The binder covers a surface on the FeoA-like domain-containing protein of a Vagococcus ferrous iron transporter, where a helix lies beside a strand and the loop leading into it.

Target sequence: MQLTEAVIGQKYYVSELLLTGSSERHLANLGLVAGAPIRVISKKKSGDYIVKVKDSRLAMDDRVVNQIRITSEERQNQVPQTLAEISVGDSVVVDKIVGPKEVKRRLMDMGLTAGTPVVIRKVAPLGDPLELSVRGYELTLRKTEAETIMVKEG

Starting binder, a helical minibinder of 89 residues: ETLYEALDRLLQRYRRKAGLSDEEVREAMTQALNSLWDWYWSGGEGSFDDFLRRPSFQRFMAYLKRILSPRLYRELRRELIRIFRRYAQ

Predicted starting complex, target first:
Amino acid sequence: MQLTEAVIGQKYYVSELLLTGSSERHLANLGLVAGAPIRVISKKKSGDYIVKVKDSRLAMDDRVVNQIRITSEERQNQVPQTLAEISVGDSVVVDKIVGPKEVKRRLMDMGLTAGTPVVIRKVAPLGDPLELSVRGYELTLRKTEAETIMVKEG
Amino acid sequence: ETLYEALDRLLQRYRRKAGLSDEEVREAMTQALNSLWDWYWSGGEGSFDDFLRRPSFQRFMAYLKRILSPRLYRELRRELIRIFRRYAQ
Repeated sequence: MQLTEAVIGQKYYVSELLLTGSSERHLANLGLVAGAPIRVISKKKSGDYIVKVKDSRLAMDDRVVNQIRITSEERQNQVPQTLAEISVGDSVVVDKIVGPKEVKRRLMDMGLTAGTPVVIRKVAPLGDPLELSVRGYELTLRKTEAETIMVKEG
Repeated sequence: ETLYEALDRLLQRYRRKAGLSDEEVREAMTQALNSLWDWYWSGGEGSFDDFLRRPSFQRFMAYLKRILSPRLYRELRRELIRIFRRYAQ
């Protein structure tokens, strides 16, 4: 449903963002991402909205508001992430591996099993290779291998 | 049993036998796992003797020689080769 259809004061969750460019990045830095809790605080006669996203209150005009889709259903992982999408220094947890059978087996043998914490240590300029810390040792992956590893927040 | 689990169990035993530091065990684990990972990146084709001749494996053996007595090195090398043979194929 659209954010314009929200009941004022009621808690929803972001299901989809149609924003692009620098606006997307700035709002993401303020917590406006898929799965985030979101609430309309007020609607002004000017057409501006005051919206609470996590712990931040944001003023949005109707053009921004119209690009936000919401749901009343809480979803723990609204956007699937691969290890290749994780920033240097961030810690994540392996969810599952969705690659070819042989790649999956080899990665699991290296200790990349479900529930295992991983930290991205280094990423080369083109995103390949990636150096990660797992189970107390360091492993270097190709981007294509990292793309097979689904992760979640720890 | 994963390769990680087999190597971890083996190296923890030698940590105690040889009095290795946490850093030495971590480095040994890193080199052990990356020796086989390097083999996988190369395609993993060829004989097991080809694996043993790779520079990454030879560097790992040289490292173990530096931190272990000659007797413990020979014992650990033998057990490592047994494990690697199971997973390199």

On the target, the helix presents R106, L107, D109 and M110, the loop carries R135 and G136, and the strand runs from Y137 to L141, with R142 and E145 beyond. The binder meets this surface mainly with its N-terminus and second helix. All structures and binding outcomes here are computed, not measured.

## Candidate 1: E1R

The binder's first residue, E1, only grazes the target's D109. E1R is predicted to be binding-neutral. The arginine finds no stable partner, and the binder's R26 slips off the target's G136. Reversing a charge beside an aspartate might seem useful, but this terminus is probably too mobile to profit. The starting binder remains the working design.

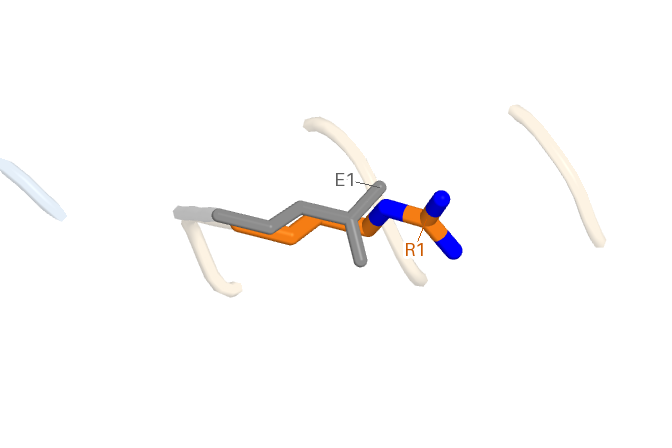
E1R, with no target residue near enough to draw; in the close-ups, old side chains are gray, new ones orange and target residues blue. Each close-up shows one of several predicted models, with close polar atoms joined by dashes; the text counts only contacts that most of the models share.

## Candidate 2: T2M/Y4R

The binder's T2 rests against the target's D109. Y4 lies against G111, R135 and Y137, and hydrogen bonds to the backbones of D109 and R135. With T2M/Y4R introduced, the predicted verdict is severe impairment, and no reliable binding mode emerges. Trading an aromatic ring for a positive charge beside the target's R135 is a plausible cause, though this pair cannot separate the swaps.

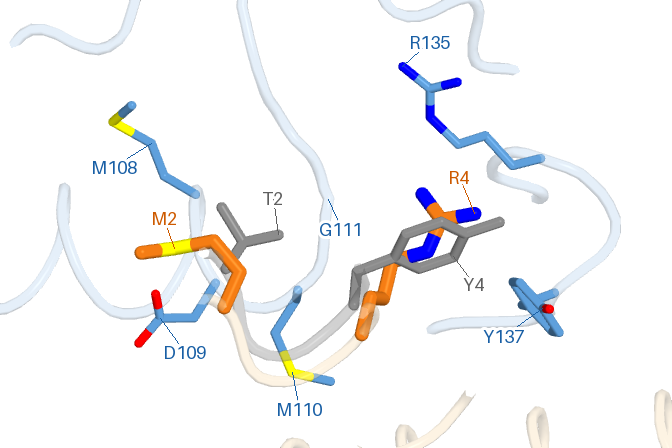
T2M/Y4R, with target residues including D109, G111, R135 and Y137.

## Candidate 3: Y40W

Y40, on the binder's second helix, leans on the target's R106. In the presence of Y40W, modelled binding appears enhanced. The tryptophan keeps R106 and also reaches M110, so its larger ring probably covers more of the target helix's nonpolar surface. Y40W enters the working design.

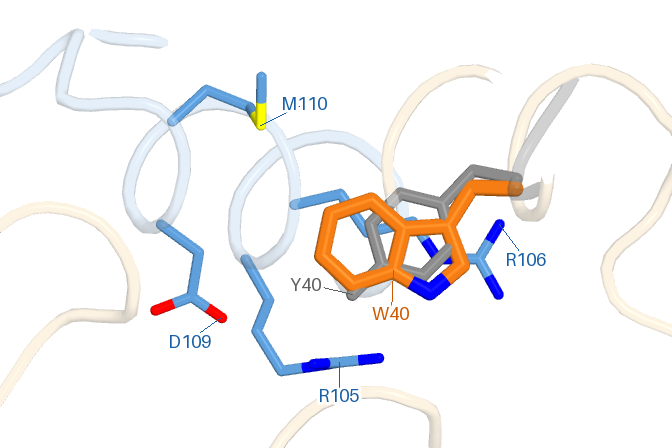
Y40W, with the target's R105, R106, D109 and M110.

## Candidate 4: W37M/Y87S

The binder's W37 spans the target's R106, L107, M110, L139, L141 and E145, and hydrogen bonds to the T140 backbone. Y87, in the binder's last helix, touches D109. For predicted binding, W37M/Y87S is strongly detrimental.

Methionine retains only M110, and serine has no lasting contact. The binder's M29, T30 and N34 pick up contacts along the target strand, evidently without compensating. Shrinking both aromatics may remove too much packing in this setting, but neither swap can be blamed individually.

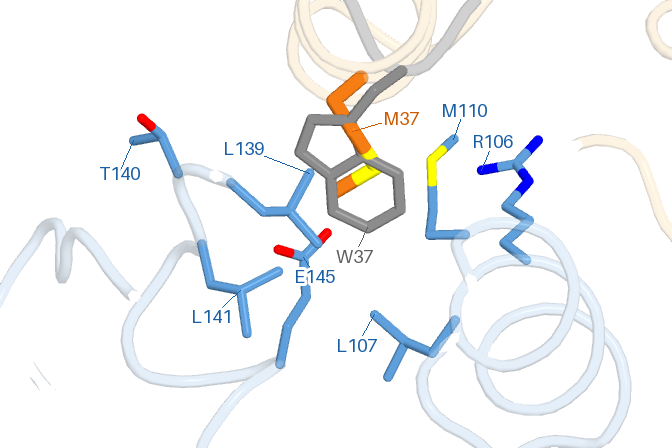
W37M, with target residues including L107, M110, L139 and L141.

## Candidate 5: L3H/Y4D

The binder's L3 sits against the target's D109 and hydrogen bonds to it through the main chain, while Y4 lies among G111, R135 and Y137. Against the working design, L3H/Y4D loses heavily on predicted affinity, and the binder cannot be placed with confidence. Both swaps put polar groups where largely nonpolar ones packed, and the aspartate may also be repelled by D109.

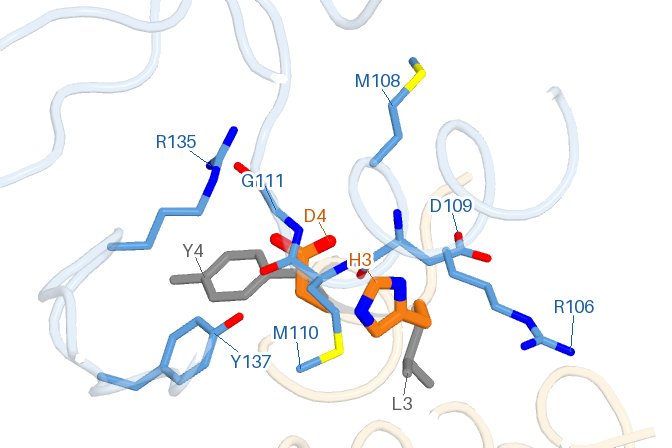
L3H/Y4D laid onto the earlier design's pose, with target residues including D109, R135 and Y137.

## Candidate 6: Y4W/Y87N

These swaps replace the binder's Y4, wedged beside the target's R135 and Y137, and Y87, resting on D109. Y4W/Y87N is a predicted loss for binding.

Tryptophan reproduces the contacts of Y4, suggesting that another aromatic can preserve the pose, while asparagine scarcely reaches D109. The binder's T30 and N34 gain strand contacts, and W37 loses its bond to T140. The cost could come from either swap.

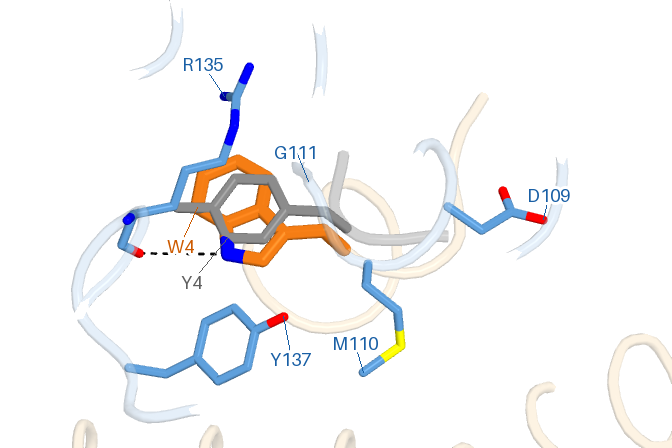
Y4W, with the target's D109, M110, G111, R135 and Y137.

## Candidate 7: Y4M/Q89G

Here the binder's Y4 changes together with its last residue, Q89, whose backbone hydrogen bonds to the target's R105. If Y4M/Q89G is introduced, the computed result is a large impairment, with no trustworthy pose. Methionine is hydrophobic but has neither a flat ring nor a side-chain donor for the R135 backbone, which may matter. A looser C-terminus could also contribute.

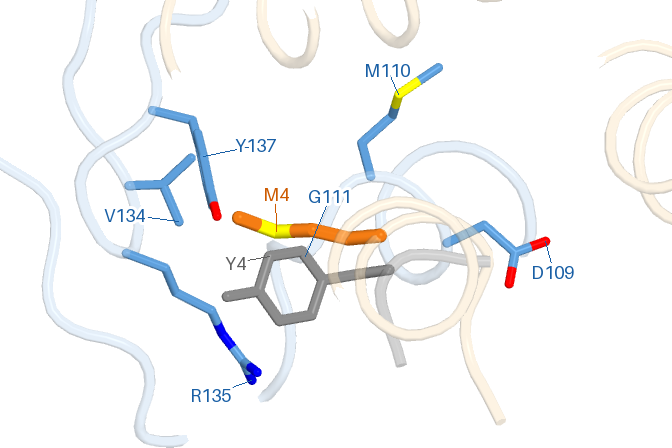
Y4M, with target residues including G111, R135 and Y137.

## Candidate 8: W37Q

This swap alone replaces the binder's W37, which bridges the target's helix and strand. With W37Q, predicted binding appears diminished.

Glutamine keeps M110 and the T140 hydrogen bond, and adds a bond to E145, but gives up the packing on R106, L107, L139 and L141. The binder's L3, M29 and T30 gain contacts too. A polar amide probably suits this largely hydrophobic hollow poorly.

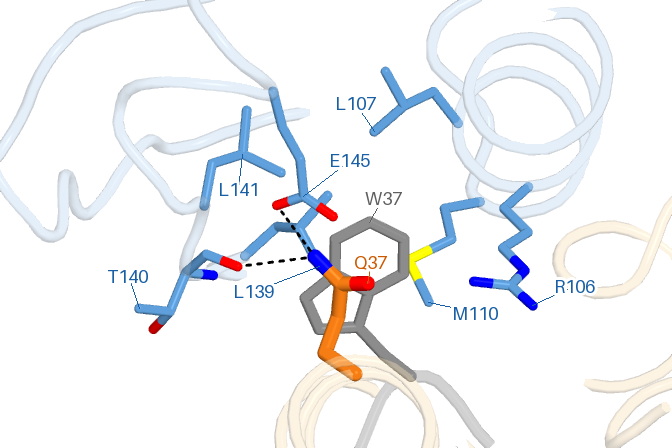
W37Q, with target residues including M110, L139, T140 and E145.

## Candidate 9: L33I

The binder's L33 nestles against the target's M110 and Y137. L33I is expected to be strongly detrimental to binding. Isoleucine touches the same residues, and the small rearrangements at the binder's L3, Y4 and M29 do not explain so large a drop. Branching close to the backbone may strain the helix or spoil a snug fit.

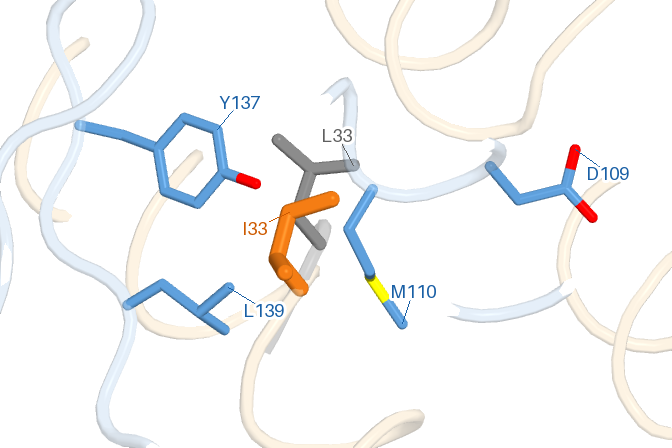
L33I, with the target's D109, M110, Y137 and L139.

## Candidate 10: R26K

R26, on the binder's second helix, lies against the target's G136. The R26K variant roughly ties with the working design on predicted affinity. Lysine makes no persistent contact, so the touch on G136 seems to be worth little. R26 stays.

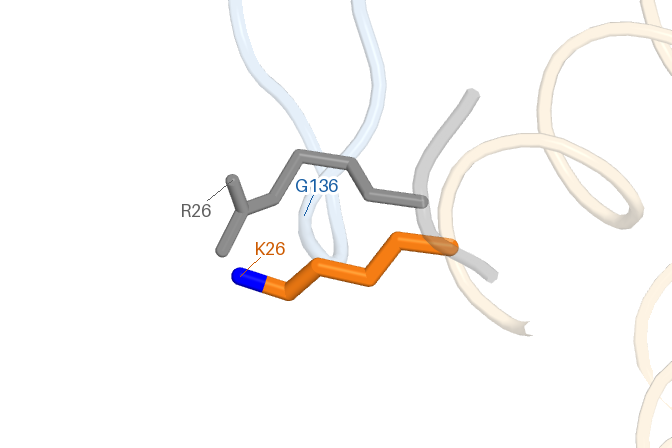
R26K, with the target's G136.

## Candidate 11: W41Q

In the working design, the binder's W41 lies on the target's R142, bonds to it through the main chain, and hydrogen bonds to E145. W41Q is a predicted gain for binding.

Glutamine only brushes R142 and E145, so contacts do not account for the gain. A smaller, neutral polar side chain may simply sit more comfortably at this charged rim. W41Q joins Y40W in the working design.

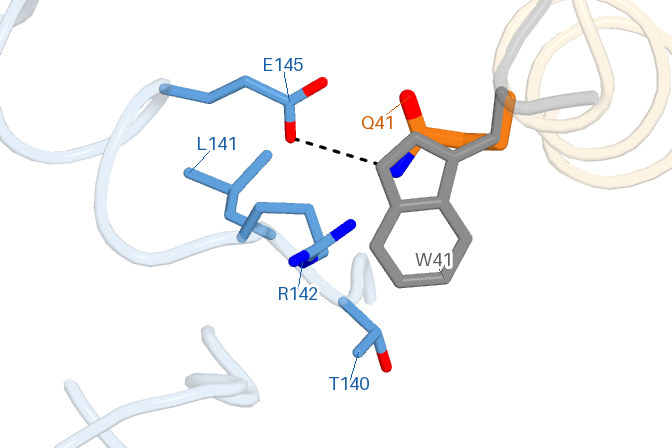
W41Q, with the target's T140, L141, R142 and E145.

## Candidate 12: M29L/W37M

The binder's M29 has no regular partner on the target, whereas W37 still fills the hollow between helix and strand. With M29L/W37M introduced, the predicted verdict is improvement.

L29 packs against the target's Y137, and M37 keeps only M110. The binder's T30 now engages E138, and N34 meets L139. The second helix may be settling closer to the strand.

W37M was also part of a heavy predicted loss in candidate 4, but there it came with S87, M29 and W41. Its effect may depend on that company, and neither swap here can take sole credit. Both are carried forward.

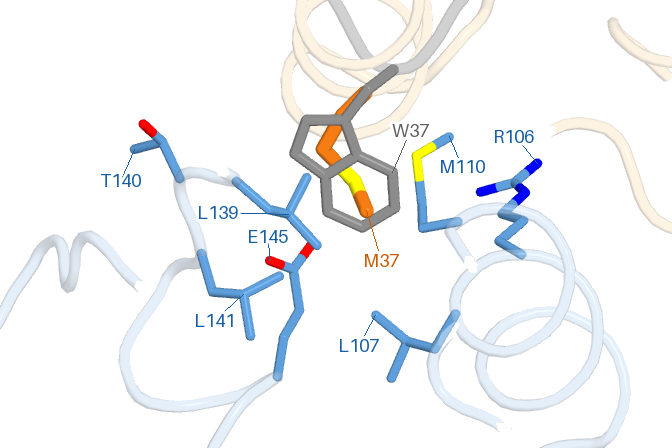
W37M, with target residues including L107, M110, L139 and L141.

## Candidate 13: Y87R

The binder's Y87 still rests on the target's D109. In the presence of Y87R, modelled binding appears essentially unaffected. Arginine forms a salt bridge with D109, but an exposed ion pair competes with water and may be worth no more than the ring it replaces. Y87 stays.

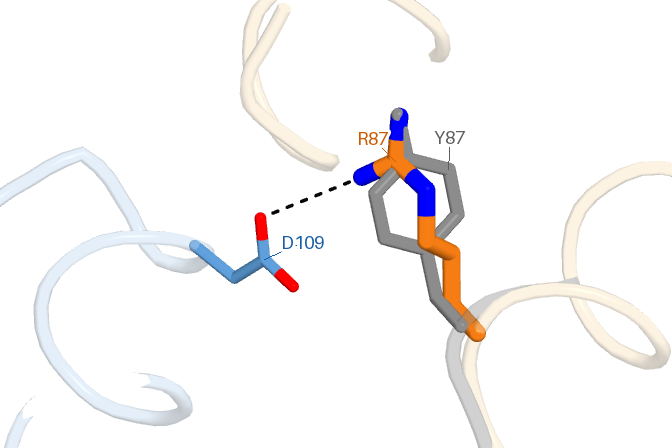
Y87R, with the target's D109.

## Candidate 14: Y4R

Now the binder's Y4 changes alone, with its ring against the target's G111, R135 and Y137 and its bonds to the D109 and R135 backbones. For predicted binding, Y4R is severely detrimental, leaving no convincing pose. This swap could therefore suffice to explain candidate 2. The missing ring is the likely common thread, since only tryptophan among the replacements at this position preserves a pose.

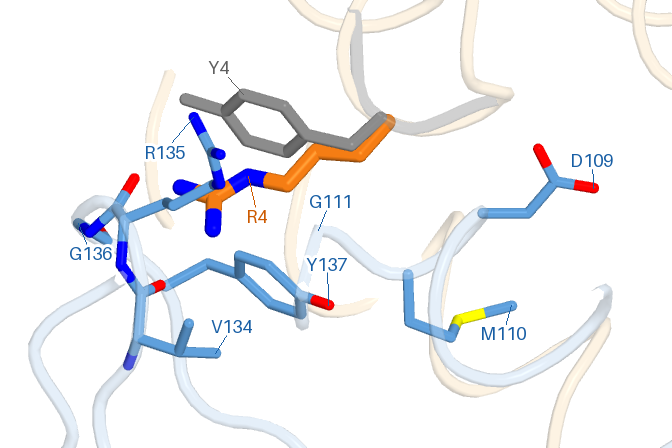
Y4R laid onto the earlier design's pose, with target residues including G111, R135 and Y137.

## Candidate 15: Q41K

In the current working design, the binder's Q41 packs against the target's R142 and E145, and hydrogen bonds to E145 and the T140 backbone. Against that design, Q41K loses on predicted affinity. Lysine keeps the packing and the T140 bond but drops the bond to E145, and its charge may be unwelcome beside R142. Q41 stays.

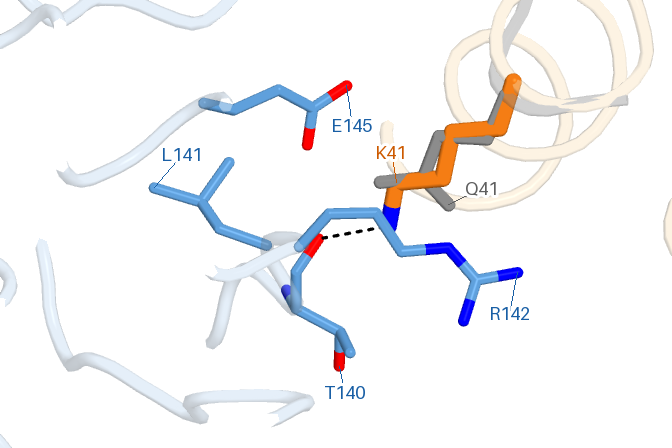
Q41K, with the target's T140, L141, R142 and E145.

## What the target wants

The best design is candidate 12, carrying M29L/W37M/Y40W/W41Q. It is predicted to bind far better than the starting binder, with a confidently modelled interface.

Final sequence: ETLYEALDRLLQRYRRKAGLSDEEVREALTQALNSLMDWWQSGGEGSFDDFLRRPSFQRFMAYLKRILSPRLYRELRRELIRIFRRYAQ

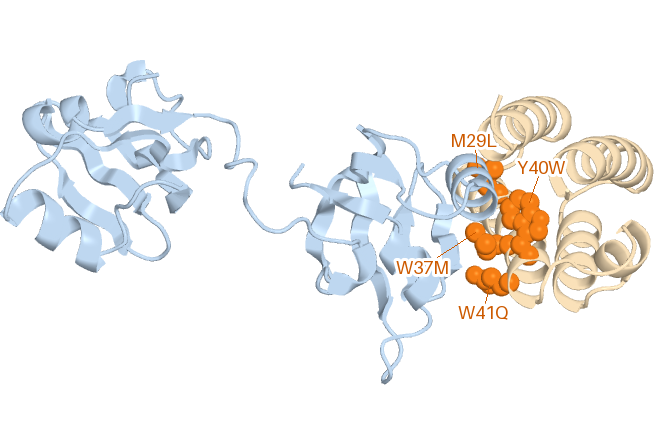
The final complex, with the target pale blue, the binder pale orange and side chains that differ from the start as orange spheres.

The predictions favor an N-terminal anchor, with the backbone of binder residues 3 and 4 bonded to the target's D109 and tyrosine at 4 against G111, R135 and Y137. Along the binder's second helix, they favor leucine at 33 on M110 and Y137, and tryptophan at 40 over R106 and M110. Leucine at 29 and methionine at 37 are favored as a pair, with T30 and N34 bonding to the target strand's backbone. At 41, beside R142 and E145, neutral glutamine is preferred to tryptophan or lysine.

The predictions argue against non-aromatic residues at binder position 4, isoleucine at 33 and glutamine at 37. Short polar residues at 87 appear only in losing pairs and remain suspect, while the positively charged swaps at 1, 26 and 87 bring no predicted benefit.